The target is an N-acetyltransferase from Clostridium: MIIRNSMKEDRIKISEVFAETFFEEWKSLSSDVNKISRGLRRGLTLDNYLVAIINNEIVGFLAYVTGDNRAFYANLKDFQKEFGYFRGYMGAIAIKNDLEKSKNLNDKTIYIDIIGVKKEFFRRGIASSLIEFCTKNNDYSNFTISVTNINIAAINCYKKFGFKEYKREKVRYAKMRGYSEFIFMKYHK

The starting antibody Fv, with its heavy chain (HC) and light chain (LC) each numbered sequentially: VH: EVQLVESGGGLVQPGGSLRLSCAASGYTFEDLFIHWVRQAPGKGLEWVGMIVIKAGLTRFNPNFKDRFTISADTSKNTAYLQMNSLRAEDTAVYYCATGLGLQDPLEYWGQGTLVTVSS VL: DIQMTQSPSSLSASVGDRVTITCKSSQSIKVFLFFEDEFAWYQQKPGKAPKLLIYWVDELQSGVPSRFSGSGSGTDFTLTISSLQPEDFATYYCQQSNLDGTTFGQGTKVEIK

The two are predicted to dock like this:
């Protein structure tokens, strides 16, 4: 298994893995995973992506953010092209109101924003390896991540890595979502 | 506080046209999502359509077969419902309504304006 | 297209009764990260515009009495009035929205004996 920074040529494959691994989150826009991939593709902030590779195939990724950036921005023209003029617009606005909001990070902090691993490659330590690479291969000293309060496996995984909880935020629609809080954790190396 | 006031209702003959107005105040008009909802006498609420003011984008209930259009004039903080080829079944109270954000509930409603289509 | 069916179409009840109105959608509500479908309940009294009671399935609108509550998941939703008051006679509508538009239920008329 190889972990490395993304390259320009990885954009298409990363968009495909993203669309596959988060299909249920994007399904409101389209039931066609290929349309989802094409709609997301140009909005990826590739400089902040890490990829995991097995047998020359990208099987997972990690996207992180610094400062006022985000890992993904909705491209309005692509959303309208792939998802329809009205639905694409509404989808882009929904993303702008949520996923594109700045985390207001100081100059020493990375927020680990998105981790996606192909289902058939679960339980091979891919997510942990991506996190480890992220924490070791940069000049940053502080790392933060969020997780739902019911994802005990991920919480325990992050604790073993050295992350410690520092705040919680209540979630809207808690009963419908099946979880009530986002837990924010930090790691200082 | 957002306030919506409909106007332009009245009596019109079948086949005629009518333009309803929805004047908005108390919020940045360009940021509103204005919906039109109608209610025939003794009947339930029926969504007519909406406009995203900032973009001029509209969406309609498919049952209206392209007889209606929705527009806005940002210089007057007013949305419009243009109704053409009117039929007796279009007789209803027409409301405009809005929520403040995308997919927000319709918190703010106007008082409604009555359209009567009768010979 | 979403279709919404309310039950019952009408009911009569006494002051103090517990009243339950159901709404069945042809399409499951989706609630995740940034693409959240909307589900709401409205009250309408004769000659007046509808009034928002409950949004996001179970969140009570400001100024609405606590005797009103909402619940549900998937395609089945419920409005409950725990102790009916004289001012609660009205018609009640459910509403669902997604990225493609909005649909109302046909309404339930509540009459107080």
């Amino acid at each position: 298994m190889i972990i490395r920074n993304s390259m320009k040529e990885d954009r298409i494959k990363i968009s495909e893995v993203f669309a596959e691994t988060f299909f249920e989150e994007w399904k409101s826009l389209s039931s066609d995973v290929n349309k989802i991939s094409r709609g997301l593709r140009r909005g990826l902030t590739l400089d902040n992506y890490l990829v995991a590779i097995i047998n020359n195939e990208i099987v997972g990724f990690l996207a992180y953010v610094t400062g006022d950036n985000r890992a993904f921005y909705a491209n309005l023209k692509d959303f309208q092209k792939e998802f329809g003029y009205f639905r694409g617009y509404m989808g882009a606005i929904a993303i702008k109101n949520d996923l594109e909001k700045s985390k207001n990070l100081n100059d020493k902090t990375i927020y680990i924003d998105i981790i996606g691993v192909k289902k058939e490659f679960f339980r091979r330590g891919i997510a942990s390896s991506l996190i480890e690479f992220c924490t070791k291969n940069n000049d940053y000293s502080n790392f933060t991540i969020s997780v739902t309060n019911i994802n005990i496996a991920a919480i325990n995984c992050y604790k073993k890595f050295g992350f410690k909880e520092y705040k919680r935020e209540k979630v809207r629609y808690a009963k419908m979502r099946g979880y009530s809080e986002f837990i924010f954790m930090k790691y200082h190396k | 506080e957002v306030q919506l006031v409909e106007s332009g209702g009245g009596l019109v003959q079948p086949g005629g046209s009518l333009r309803l107005s929805c004047a908005a105040s108390g919020y940045t008009f360009e940021d509103l999502f204005i919906h039109w909802v109608r209610q025939a006498p003794g009947k339930g609420l029926e969504w007519v359509g909406m406009i995203v003011i900032k973009a001029g984008l509209t969406r309609f209930n498919p049952n209206f077969k392209d007889r209606f259009t929705i527009s806005a004039d940002t210089s007057k903080n007013t949305a419009y419902l243009q109704m053409n080829s009117l039929r007796a079944e279009d007789t209803a109270v027409y409301y405009c309504a809005t929520g403040l954000g995308l997919q927000d509930p319709l918190e703010y409603w106007g008082q409604g304006t009555l359209v009567t289509v009768s010979s | 297209d979403i279709q919404m069916t309310q039950s019952p179409s009408s009911l009569s009840a006494s002051v103090g009764d517990r009243v339950t109105i159901t709404c069945k959608s042809s399409q499951s509500i989706k609630v995740f990260l940034f693409f959240e479908d909307e589900f709401a309940w409205y009250q309408q009294k004769p000659g007046k515009a509808p009034k928002l009671l409950i949004y996001w399935v179970d969140e009570l609108q400001s100024g609405v009495p606590s005797r009103f509550s909402g619940s549900g998941s998937g395609t089945d939703f419920t409005l409950t009035i725990s102790s009916l008051q004289p001012e609660d006679f009205a018609t009640y509508y459910c509403q669902q929205s997604n990225l493609d538009g909005t649909t109302f239920g046909q309404g339930t008329k509540v009459e107080i004996k």

Every structure and every change in binding described here comes from prediction, not from measurement.

Round 1 changes LC phenylalanine 34 to methionine and LC phenylalanine 35 to serine, and by the score it is about level with the start, which remains the running best. Both rings lay against the target's Trp26 and Ile95. Met34 instead reaches Val171, Arg177 and Phe182 and makes a backbone hydrogen bond to Asp98, while Ser35 touches only Ala94. LC Phe32 moves onto the vacated Trp26, Leu29 and Gly91, which may compensate.

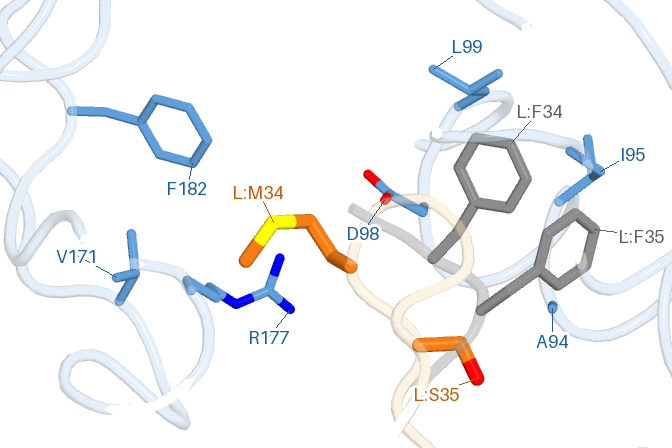
LC phenylalanine 34 to methionine and phenylalanine 35 to serine, with old side chains gray, new ones orange and target residues, including Ala94, Ile95 and Asp98, blue. In every panel, a dashed line is a polar contact in that particular model; a bond that most other predictions lack is treated as absent in the text.

Round 2, HC leucine 57 to isoleucine with HC leucine 102 to asparagine, also roughly ties and is not kept. Ile57 covers the target's Tyr85, Phe86 and Tyr89 just as leucine did. Asn102 loses Ala94 but stays on Met90 and Ile93, and its hydrogen bond to the Met90 backbone may offset the lost nonpolar contact.

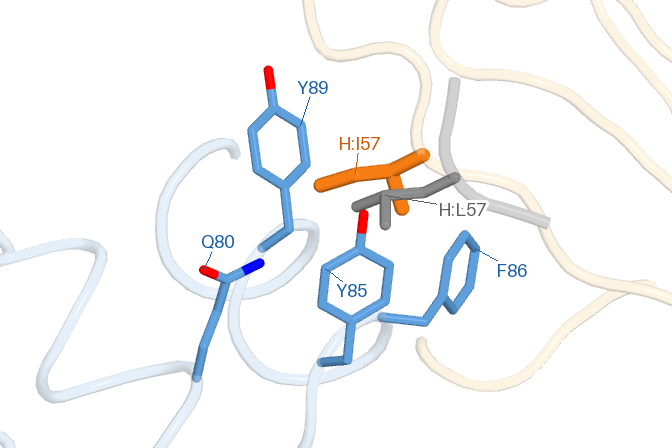
HC leucine 57 to isoleucine, beside target Tyr85, Phe86 and Tyr89.

In round 3, LC leucine 99 to tryptophan and LC aspartate 100 to glutamine give a design far inferior by the score. Trp99 keeps the target's Arg87 and Met90 but gives up Ser28 and Leu29, and neutral Gln100 cannot replace the salt bridge to Arg87. Excess bulk, lost charge or both could be responsible.

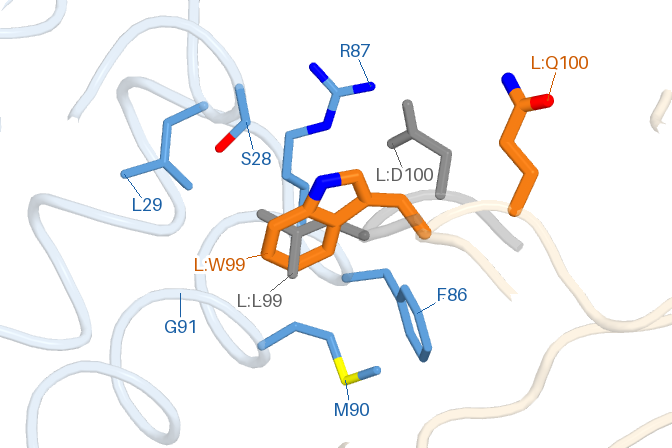
LC leucine 99 to tryptophan and aspartate 100 to glutamine, with target Ser28, Leu29, Arg87 and Met90.

Round 4 pairs LC phenylalanine 35 to leucine with LC leucine 99 to phenylalanine, and the result is inferior. Of the broad target patch under Phe35, leucine retains only Ala94. Phe99 loses Ser28 and Met90, and HC Phe33 also leaves Met90. Unlike in round 1, no neighboring ring fills the space, which may explain the difference.

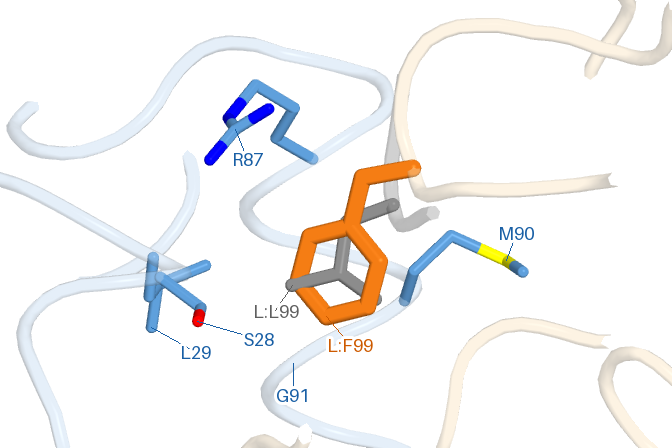
LC leucine 99 to phenylalanine, near target Leu29, Arg87 and Met90.

Round 5 makes the replacements HC leucine 102 to isoleucine and LC isoleucine 29 to leucine. Superior by the score, this design becomes the running best. Ile102 meets the same target residues as before, Met90, Ile93 and Ala94, while Leu29 keeps Met176 and adds Tyr173. Moving a side chain's branch point alters shape without sacrificing hydrophobicity, so a closer fit is plausible at either site.

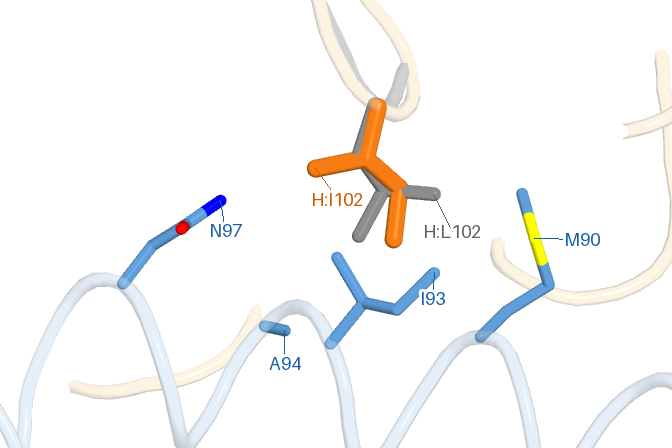
HC leucine 102 to isoleucine, against target Met90, Ile93 and Ala94.

With HC leucine 57 to tryptophan and HC arginine 59 to phenylalanine, round 6 is far inferior to the new running best. Both original residues rested on the target's Phe86, and Leu57 also on Tyr85 and Tyr89. The variant cannot be placed reliably on the target, so no new contacts explain the result, and crowding by the rings is only a guess.

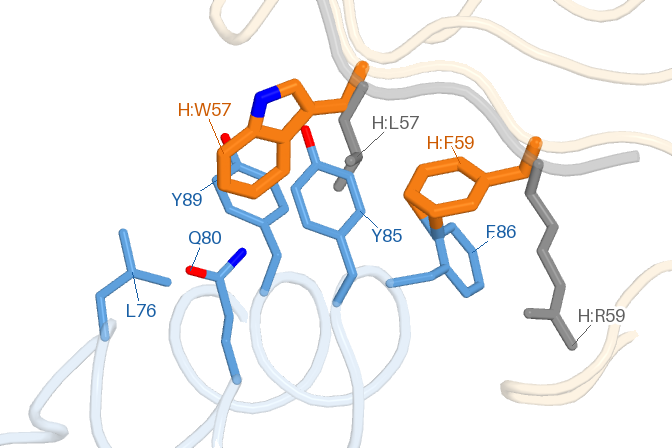
HC leucine 57 to tryptophan and arginine 59 to phenylalanine, with target Tyr85, Phe86 and Tyr89.

Round 7 tries LC phenylalanine 34 to threonine and LC aspartate 37 to valine, and by the score it is inferior. The small threonine holds the target's Ile95 but no longer reaches Trp26, Asp98 or Leu99. Val37 only grazes Tyr173, where Asp37 made a backbone hydrogen bond, and LC Leu29 loses that tyrosine. LC Leu33 picks up the target's Leu99, apparently too little to compensate.

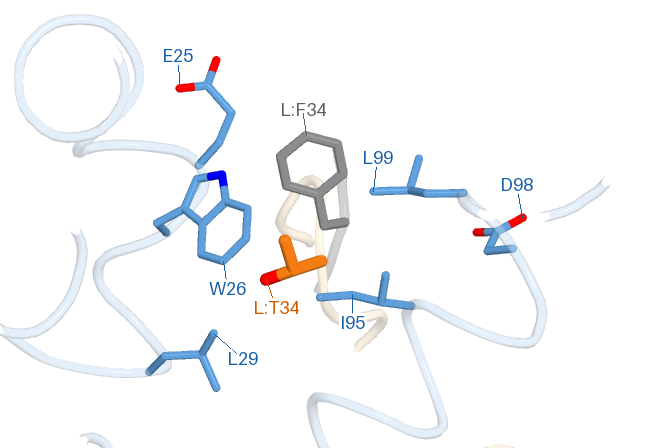
LC phenylalanine 34 to threonine, among target Trp26, Ile95, Asp98 and Leu99.

LC phenylalanine 34 to glycine and LC leucine 99 to arginine leave round 8 inferior by a wide margin. Glycine has no side chain to pack and offers just a backbone hydrogen bond to the target's Asp98. Arg99 keeps only Met90, and its charge probably sits poorly near the target's Arg87. LC Glu36 also comes close to Asp98, another possible source of repulsion.

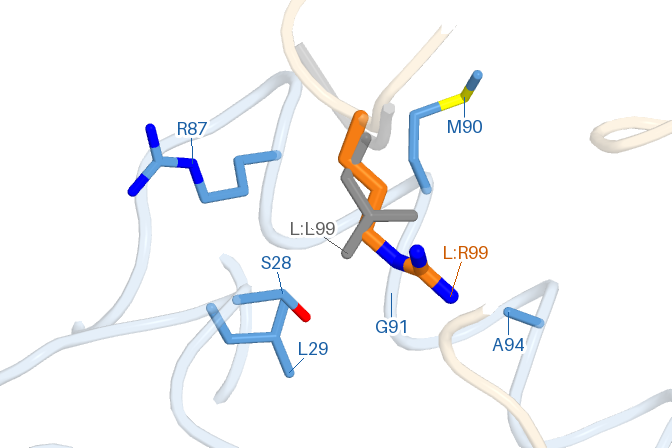
LC leucine 99 to arginine, with target Ser28, Arg87, Met90 and Gly91.

Round 9 combines LC aspartate 37 to tryptophan with LC leucine 99 to aspartate and is far inferior by the score. Trp37 lies on the target's Met90, and the backbone hydrogen bond to Tyr173 is gone. Asp99 forms a salt bridge with Arg87 but abandons leucine's packing on Ser28, Met90 and Gly91. An added ion pair need not repay the loss of nonpolar contact, although the tryptophan may share the blame.

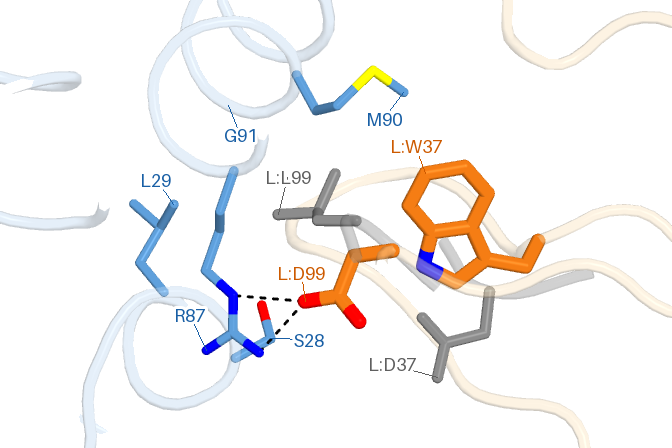
LC leucine 99 to aspartate and aspartate 37 to tryptophan, near target Ser28, Arg87 and Met90.

In round 10, HC phenylalanine 33 to isoleucine and HC valine 52 to isoleucine yield an inferior design. Phe33 touched the target's Met90 and Ile93, whereas Ile33 finds no lasting contact. Ile52 sits on Tyr89 as valine did. The shorter reach at position 33 is the more visible cause, but the replacements are not tested separately.

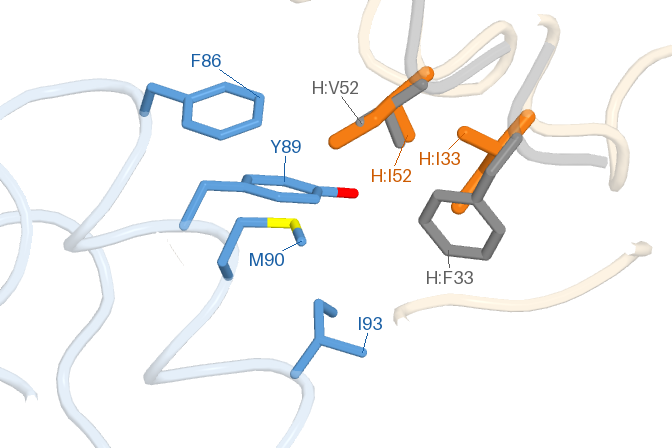
HC valine 52 to isoleucine and phenylalanine 33 to isoleucine, beside target Tyr89, Met90 and Ile93.

Round 11 takes LC leucine 29 to aspartate and LC phenylalanine 34 to leucine; it too is inferior by the score. Asp29 lets go of the target's Tyr173 and Met176, as does LC Val31, which also loses its backbone hydrogen bond to Arg177. Leu34 preserves much of the ring's packing, on the target's Trp26, Ile95 and Leu99. Suspicion therefore falls mainly on the charge introduced beside a nonpolar patch.

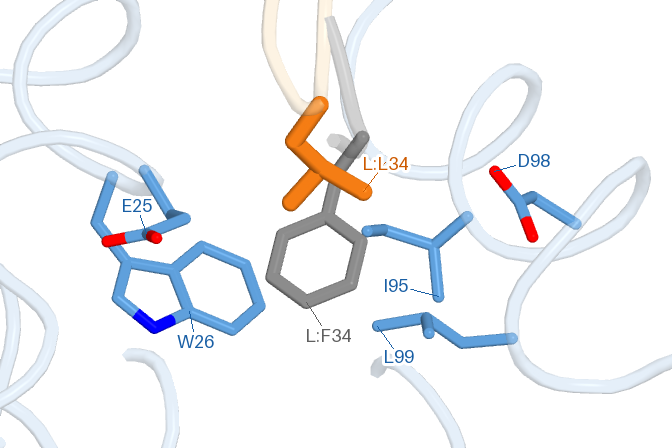
LC phenylalanine 34 to leucine, with target Glu25, Trp26, Ile95 and Leu99.

Round 12, LC leucine 99 to tyrosine with LC aspartate 100 to arginine, proves far inferior. No trustworthy arrangement of the complex emerges, so only the old contacts offer clues. The leucine fitted among the target's Ser28, Arg87, Met90 and Gly91, and the aspartate paired with Arg87. A larger ring and a reversed charge could each upset that site.

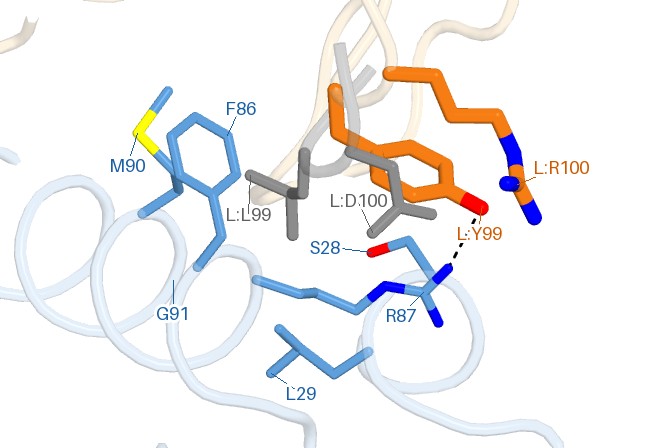
LC leucine 99 to tyrosine and aspartate 100 to arginine, with target Ser28, Arg87 and Met90.

Round 13 brings HC isoleucine 102 to leucine and LC aspartate 100 to glutamate, and the score marks it as inferior. Leu102 still touches the target's Met90, Ile93 and Ala94, and Glu100 still pairs with Arg87, though LC Leu99 slips off Gly91. Such similar contacts explain little. Undoing part of round 5 may matter, as may the longer acid.

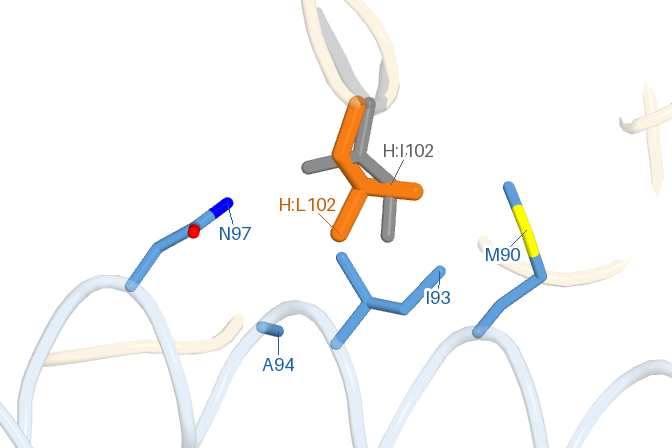
HC isoleucine 102 to leucine, beside target Met90, Ile93 and Ala94.

In round 14, LC phenylalanine 32 to serine and LC glutamate 36 to phenylalanine make a design that is superior by the score, and both are carried forward. Phe32 lay against the target's Glu24 and Glu25. Ser32 hydrogen bonds to the Glu25 backbone and makes a backbone hydrogen bond to Arg177, a link LC Val31 gives up, while LC Leu33 gains one to Glu25. Phe36 exchanges salt bridges with Arg172 and Arg177 for packing on Tyr173 and Arg177. A small polar residue seems suited to the acidic edge, and a ring to the flat faces of tyrosine and arginine, but neither can be credited alone.

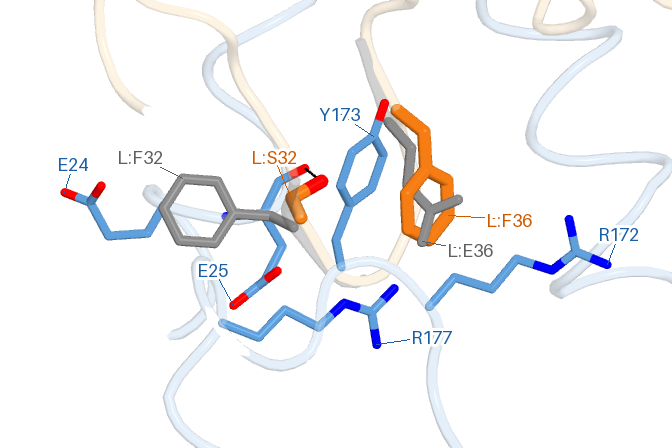
LC phenylalanine 32 to serine and glutamate 36 to phenylalanine, with target Glu24, Glu25, Arg172, Tyr173 and Arg177.

Round 15 changes HC glutamine 103 to tyrosine and LC valine 57 to isoleucine, and comes out about even with the running best, which stands. Tyr103 rests on the target's Ala94, which glutamine only brushed, and Ile57 trades Tyr173 for Met176. LC Phe34 also gains the target's Phe22, yet the added packing brings no clear predicted benefit.

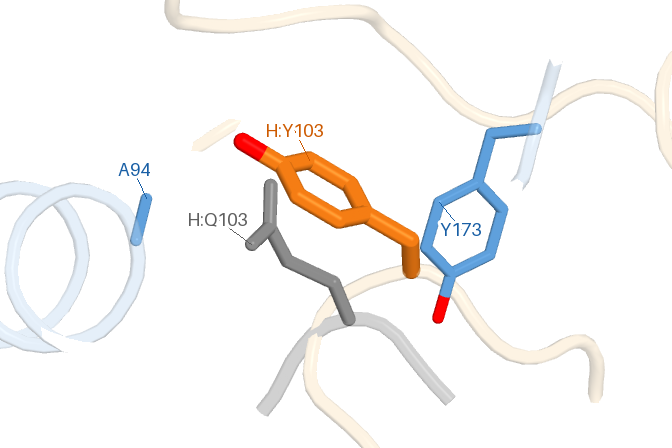
HC glutamine 103 to tyrosine, with target Ala94 and Tyr173.

The overall best is the round 14 design, superior to the start by the score and with a confidently predicted interface. It carries HC Ile102 and LC Leu29, Ser32 and Phe36.

Its sequence is: VH: EVQLVESGGGLVQPGGSLRLSCAASGYTFEDLFIHWVRQAPGKGLEWVGMIVIKAGLTRFNPNFKDRFTISADTSKNTAYLQMNSLRAEDTAVYYCATGLGIQDPLEYWGQGTLVTVSS VL: DIQMTQSPSSLSASVGDRVTITCKSSQSLKVSLFFFDEFAWYQQKPGKAPKLLIYWVDELQSGVPSRFSGSGSGTDFTLTISSLQPEDFATYYCQQSNLDGTTFGQGTKVEIK

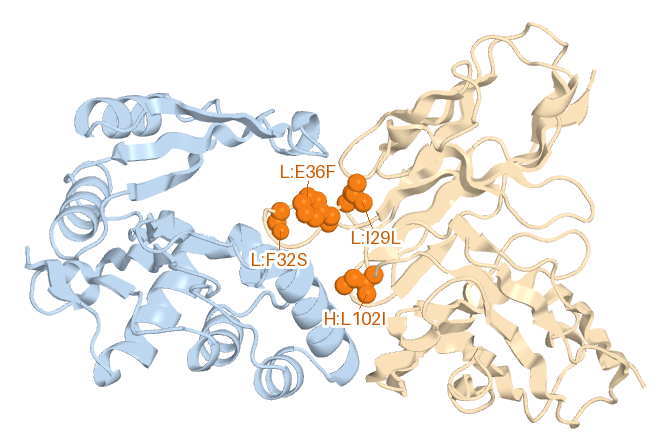
The whole final complex, with the target pale blue, the binder pale orange and side chains that differ from the start as orange spheres.

The predictions favor a largely hydrophobic binder with a few well-placed polar links. Along the target's helical stretch from Tyr85 to Ala94, they favor medium-sized aliphatic residues: HC Val52, Leu57 and Ile102, and LC Leu99, with LC Asp100 opposite Arg87. LC Phe34 and Phe35 cover the patch around the target's Trp26 and Ile95. Around Tyr173, Met176 and Arg177, the preferred set is nonpolar LC Leu29, Val31 and Phe36, supported by hydrogen bonds from LC Ser32 and Asp37.

Because replacements come in pairs, the warnings are tentative for any single position. The predictions disfavor designs with aromatic or charged residues at LC 99, a departure from aspartate at LC 100, an acid at LC 29, or rings at both HC 57 and 59. They also argue against shrinking HC Phe33, or LC Phe34 and Phe35 unless a neighbor can take over their packing.